Helical minibinder designs against a Bacteroidota four-helix bundle protein

A tyrosine, close in sequence to a pair of methionines, marked one end of the site on this target, a four-helix bundle protein from Bacteroidota. The starting binder was a 74-residue minibinder that met it with two helices. Every structure and outcome here was computed, and no binding was measured.

Target sequence: MKKFETSENLQKSVLNIMFVMQENYSHYPEYKTIMMSLTTVSKELNLIRIKEITGELEASQGKIKNVPGTD

Starting binder: SREALTAAAYKNVNEGHARIAAHREKSFDEIGAMKKAGKSKEEVDKAIKDLPIWLVKQLIQQMKNLDEFEAALN

A script chose the replacements, all of them in the binder. Each design was built from and compared with the best so far, called the reference, which at first was the starting binder.

1. The first design combined p.Leu66Tyr + p.Asp67Glu. Leu66 had rested against the target's Asn46, Arg49 and Ile50, while Asp67 formed a salt bridge with that arginine and lay near the like-charged target Glu8. The pair was computed to be unfavorable. The complex could not be modelled reliably, so crowding by the larger side chains was only a guess.

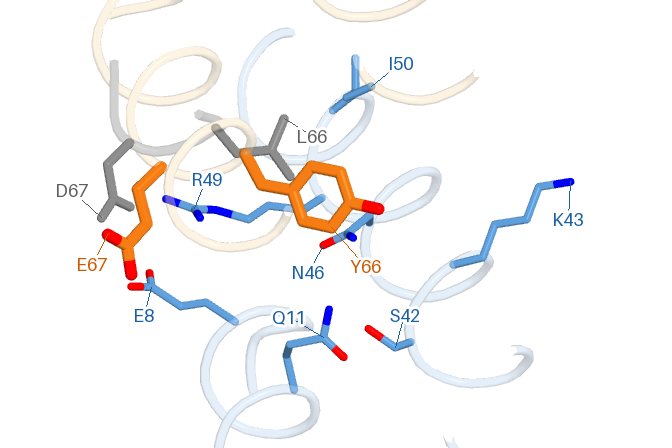
The variant p.Leu66Tyr + p.Asp67Glu laid onto the reference pose near target Glu8, Asn46, Arg49 and Ile50, with old side chains gray, new ones orange and target residues blue. In every panel, a dashed line is a polar contact in that particular model; the text counts only contacts that most of the models share.

2. In p.Ile53Asn + p.Leu66Tyr, the same leucine was replaced along with a binder isoleucine that only grazed target Gln22. This design came out far behind in the prediction, again without a trustworthy pose. Tyr66 was the common suspect, although asparagine, a poor helix former, could also have unsettled the second helix.

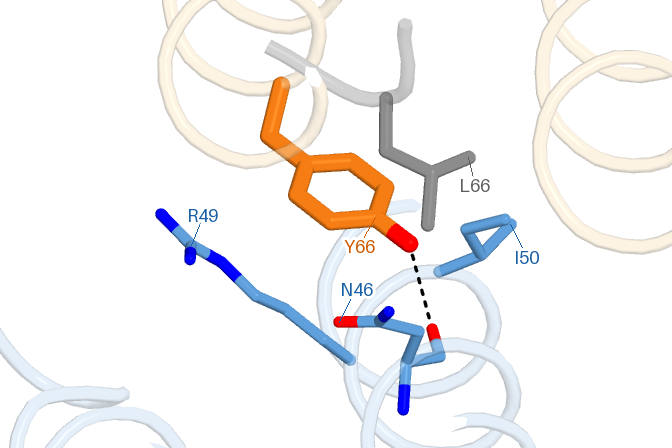
Replacement p.Leu66Tyr beside target Asn46, Arg49 and Ile50.

3. Next came p.Met63Tyr + p.Leu73Lys. Met63 had lain against the target's Gln11 and Lys12, and Leu73 against its Ile53 and Thr54. The variant was predicted to bind far worse, and its placement was uncertain. A rigid ring in place of a flexible chain, or a charge on a nonpolar contact, might have been responsible.

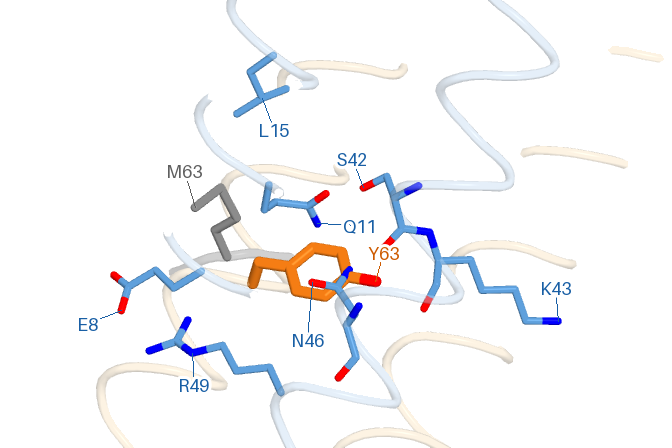
Replacement p.Met63Tyr, laid onto the reference pose, near target Glu8, Gln11 and Leu15.

4. Replacement p.Lys57Gly removed a side chain with no persistent target contact. The prediction was essentially unchanged. Glycine made no contact either, and binder Leu73 shifted from target Thr54 to target Leu57. The helix apparently tolerated a flexible residue here.

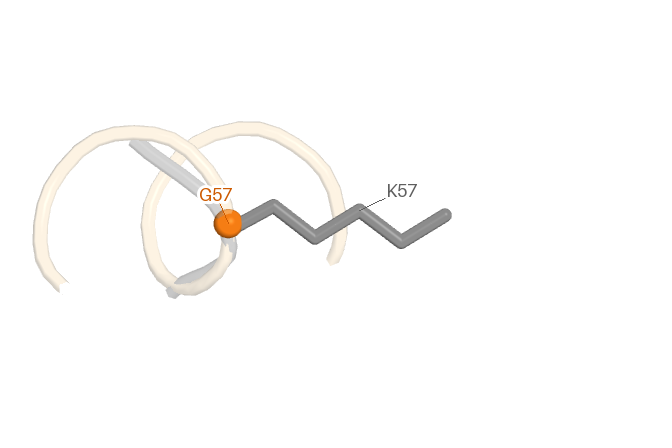
Replacement p.Lys57Gly, with no target residue close enough to draw.

5. With p.Ile60Glu, an acid replaced a residue that brushed the target's Leu15 and Phe19. The design came out about level in the prediction. Glu60 still skimmed Leu15, and the position was probably exposed enough for the charge to stay solvated.

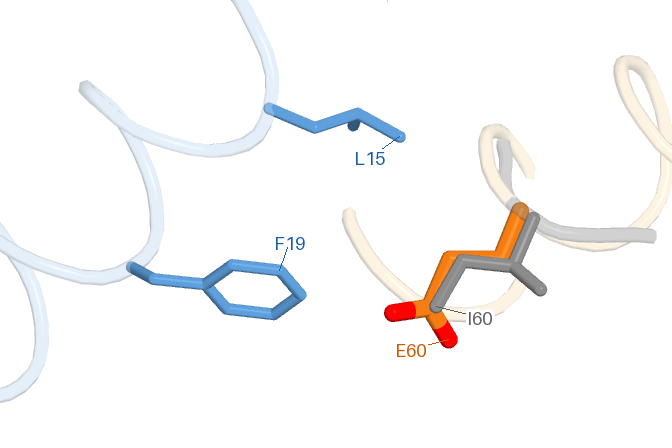
Replacement p.Ile60Glu near target Leu15 and Phe19.

6. The binder's His17 had contacted target Ser42 and Lys43 and hydrogen-bonded to target Asn46, whereas its terminal Asn74 had no steady partner. Changing both, in p.His17Glu + p.Asn74Val, was computed to be unfavorable. Glu17 kept only Lys43, and Val74 lightly touched target Leu57. Loss of the histidine's contacts was the likelier cause, though it was not tested alone.

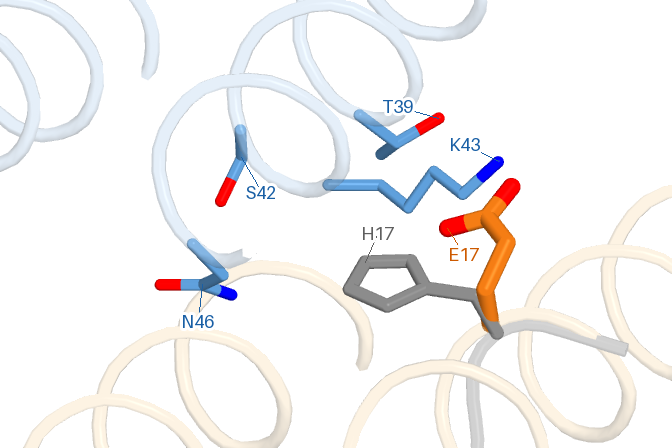
Replacement p.His17Glu with target Thr39, Ser42, Lys43 and Asn46.

7. Replacement p.Leu55Phe enlarged a residue in marginal contact with target Met18 and Thr39. Predicted binding stayed about the same. The ring settled against Met18, but binder Val56 lost that methionine and binder Pro52 lost target Tyr31, so gains and losses may have cancelled.

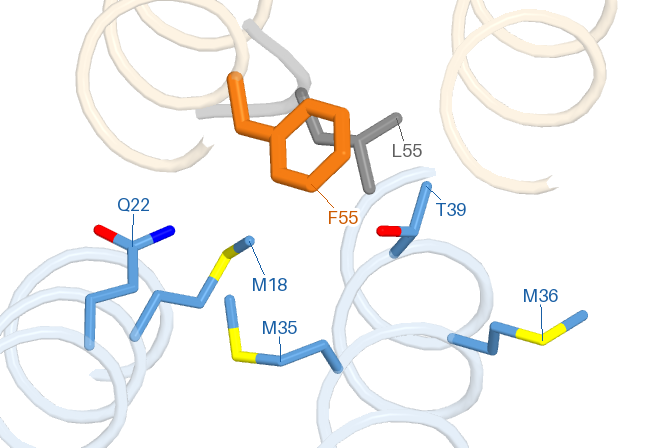
Replacement p.Leu55Phe among target Met18, Met35 and Thr39.

8. In p.Ile60Val, the isoleucine at the edge of target Leu15 and Phe19 was shortened. This was computed to be neutral. Valine retained a faint contact with Leu15 and, like the earlier glutamate, suggested that little depended on this side chain.

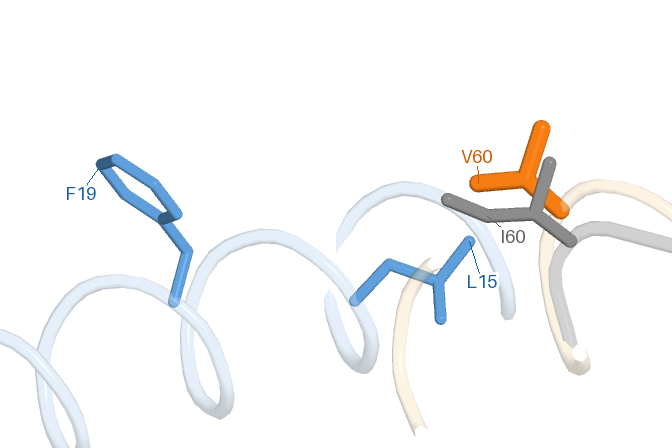
Replacement p.Ile60Val near target Leu15 and Phe19.

9. The design p.Tyr10Asp + p.Lys49Arg altered a tyrosine that covered the target's Leu47 and Ile50 and a lysine that just reached its Ser26. It was predicted to bind worse. Asp10 hardly met the two aliphatic residues, and the binder's new arginine grazed target Gln22. Trading a broad ring for a short acid over nonpolar surface plausibly cost more than the conservative second replacement.

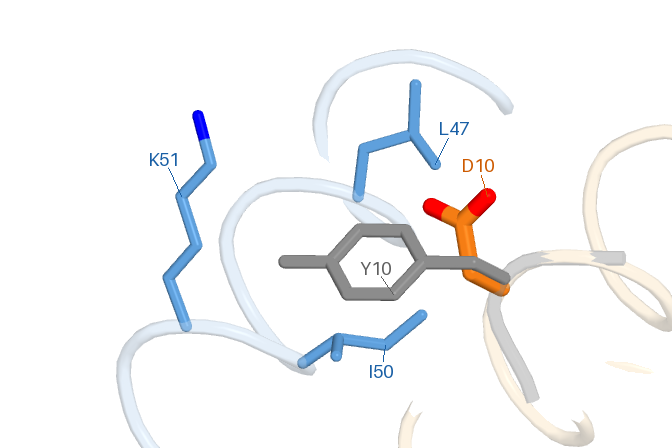
Replacement p.Tyr10Asp facing target Leu47, Ile50 and Lys51.

10. Replacement p.Pro52Phe changed a proline in the second helix that leaned on target Tyr31. It came out far ahead in the prediction and became the reference. Phe52 reached the target's Tyr31, Lys32, Met35 and Met36, while binder Ile48, Leu55 and Ile60 gained contacts with target Tyr31, Thr39 and Leu15, respectively. An aromatic ring suits methionine-rich surfaces, but removing proline, which lacks the amide hydrogen for helical bonding, could also have let the helix seat better.

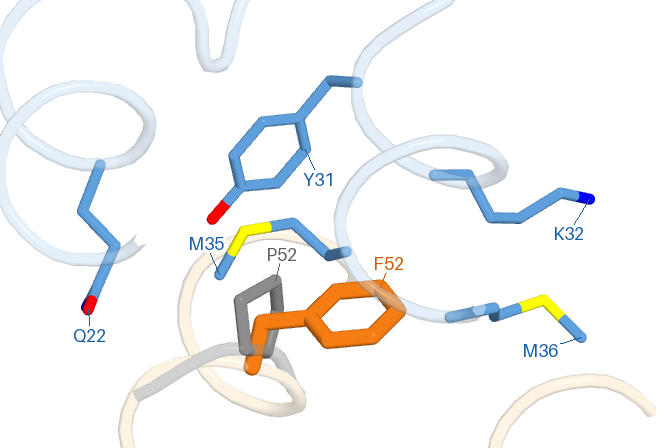
Replacement p.Pro52Phe with target Tyr31, Lys32, Met35 and Met36.

11. With Phe52 carried forward, p.Asn14Gly + p.Ala21Val changed an asparagine that skimmed target Lys43 and Leu47 and an alanine with no stable contact. The prediction hardly moved. Neither new residue engaged the target steadily, although contacts shuffled around target Tyr31 and Thr39. Both positions seemed peripheral.

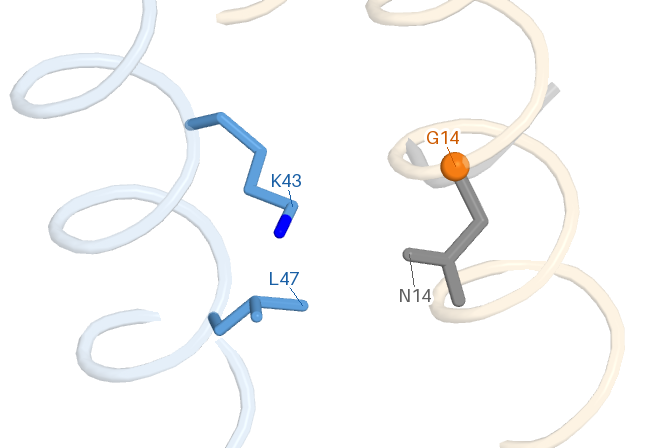
Replacement p.Asn14Gly near target Lys43 and Leu47.

12. Replacement p.Phe52Gly stripped away the ring that lay against target Tyr31, Lys32, Met35 and Met36. The design was predicted to bind about as well as the reference, which kept Phe52. Glycine only brushed the target's Gln22, Tyr31 and Met35, and binder Lys49 gained a salt bridge to target Glu23. Since glycine also served, the earlier gain probably owed more to losing proline than to adding the ring.

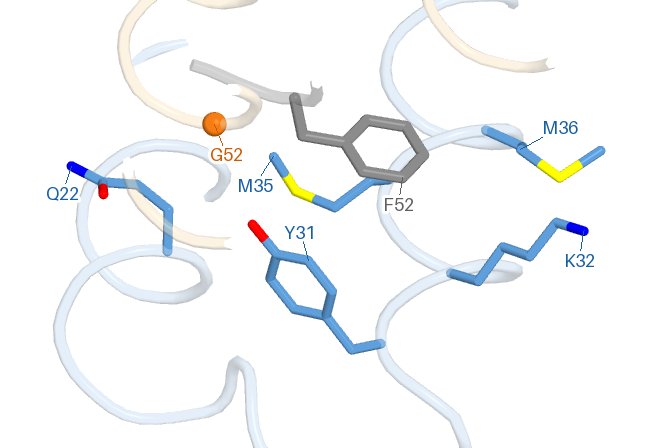
Replacement p.Phe52Gly near target Gln22, Tyr31 and Met35.

13. In p.Arg24Met + p.Lys64Asp, the arginine had lain against target Met36 and the lysine had no regular partner. The combination was computed to be highly favorable and became the reference. Met24 spread across the target's Met35, Met36 and Thr39, and binder Glu25 formed a salt bridge with target Lys32, while Asp64 stayed out of contact. An uncharged chain plausibly suited the methionine patch better, but both replacements also made the binder more negative opposite a site bearing several basic residues. Their contributions could not be separated.

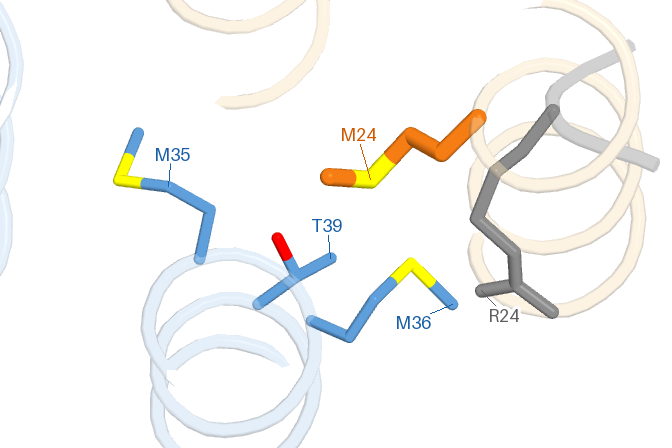
Replacement p.Arg24Met against target Met35, Met36 and Thr39.

14. On a reference now carrying Phe52, Met24 and Asp64 came p.Leu55Phe + p.Glu70Leu. Leu55 had touched target Met18, and Glu70 had paired with target Arg49 while resting on target Ile53. The design fell behind in the prediction. Phe55 extended to target Met35 and Thr39, which binder Met24 lost, and Leu70 kept both neighbors but could form no salt bridge. Phe55 had been neutral earlier, which pointed to the lost bridge, though competition with Met24 was also possible.

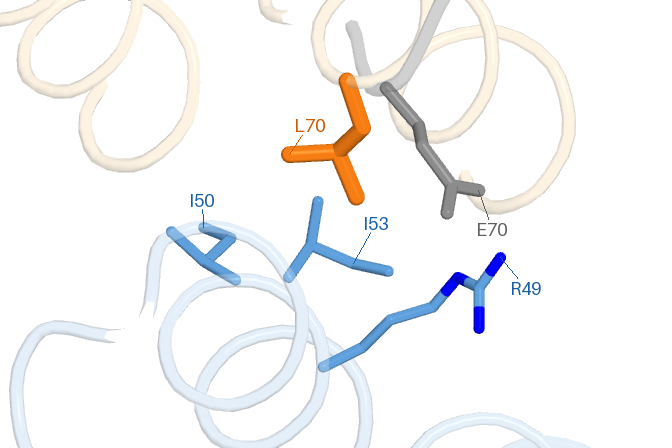
Replacement p.Glu70Leu beside target Arg49, Ile50 and Ile53.

15. Replacement p.Ala21Val was tried alone, at an alanine that now grazed target Met36. It made no appreciable difference to predicted binding. Valine met that methionine more fully, while binder Met63 lost target Leu15. A little extra nonpolar contact here apparently bought nothing overall.

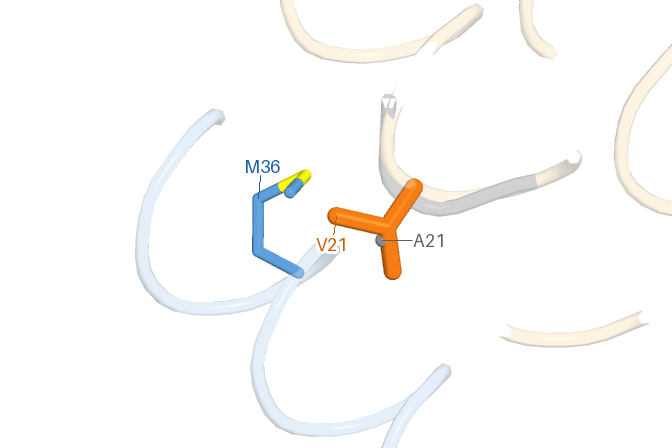
Replacement p.Ala21Val next to target Met36.

16. The design p.Phe28Tyr + p.Leu66Tyr changed a ring lying on the target's Tyr31 and Lys32 and the leucine set against its Asn46, Arg49 and Ile50. It was predicted to bind worse. Tyr28 kept its partners and added target Met36, whereas Tyr66 lost Arg49. Every design containing Tyr66 had fallen behind, suggesting a poor fit for the larger, more polar side chain, although it was never tested alone.

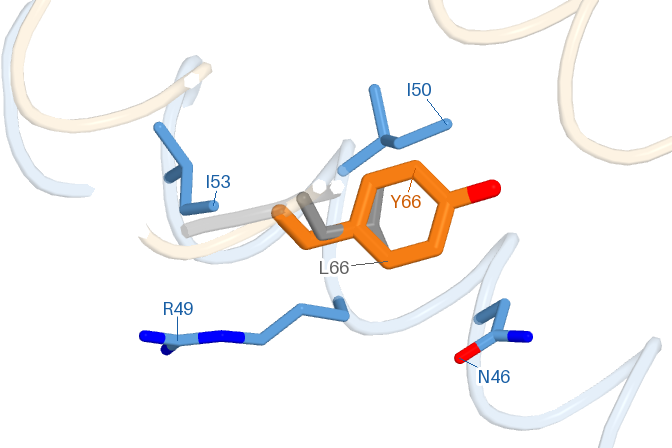
Replacement p.Leu66Tyr with target Asn46, Arg49, Ile50 and Ile53.

17. Acids entered the first helix with p.Asn14Glu + p.His17Asp. Asn14 had been at the fringe of target Lys43 and Leu47, and His17 now lay against target Thr39, Thr40 and Lys43. The result was computed to be unfavorable. Glu14 found no lasting partner, Asp17 retained only Lys43, and binder Met24 lost both target methionines. As with Glu17, an acid near the lysine seemed a poor substitute for the histidine's broader contact, though Glu14 may have contributed.

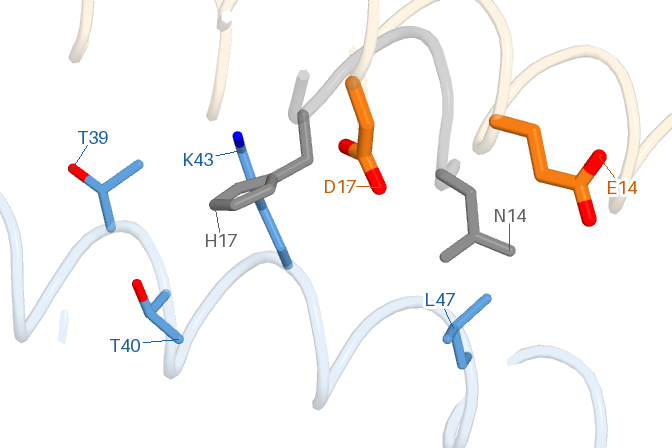
Replacements p.Asn14Glu + p.His17Asp near target Thr39, Thr40, Lys43 and Leu47.

18. Replacement p.Met24Trp put an indole where methionine had covered target Met35, Met36 and Thr39. It came out roughly even in the prediction and was not kept. Trp24 retained both methionines, exchanged Thr39 for target Tyr31 and hydrogen-bonded to the backbone of target Lys32. The patch seemed to accept either large, uncharged side chain.

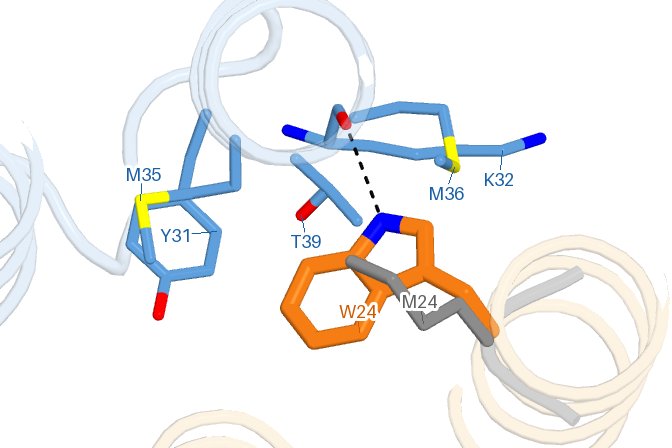
Replacement p.Met24Trp with target Tyr31, Lys32, Met35 and Met36.

The best design overall was design 13, carrying p.Arg24Met + p.Pro52Phe + p.Lys64Asp. It was predicted to bind far better than the starting binder, with a confidently modelled interface.

Final binder: SREALTAAAYKNVNEGHARIAAHMEKSFDEIGAMKKAGKSKEEVDKAIKDLFIWLVKQLIQQMDNLDEFEAALN

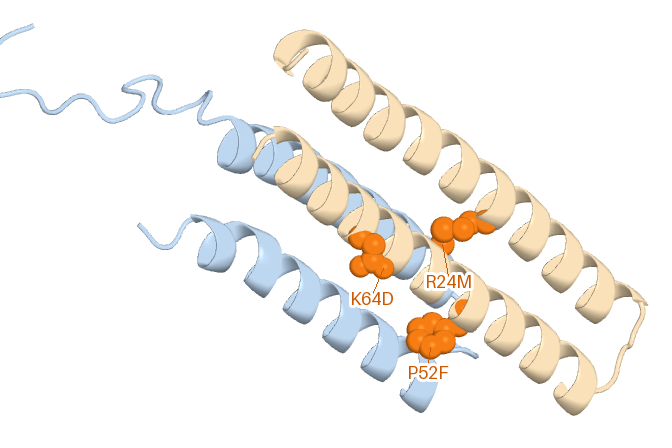
The final complex, with the target pale blue, the binder pale orange and the side chains that differ from the start as orange spheres.

The predictions favored a largely nonpolar binder face with charge pairs at its ends. Methionine or tryptophan at binder position 24 suited the target's Met35 and Met36. Position 52 fared better without proline: phenylalanine finally lay against target Met18, Phe19, Gln22 and Met35, but glycine had done about as well. Binder positions 14, 21, 57 and 60 looked tolerant, and added bulk at 55 brought no gain.

On the less certain evidence of paired replacements, the predictions also favored keeping the binder's Tyr10 over target Leu47 and Ile50, His17 beside target Lys43, Leu66 against target Asn46, Arg49 and Ile50, and Glu70 paired, like Asp67, with that arginine. They argued against acids at binder positions 10 and 17, tyrosine at 66, loss of the acid at 70, and the combination of tyrosine at 63 with lysine at 73.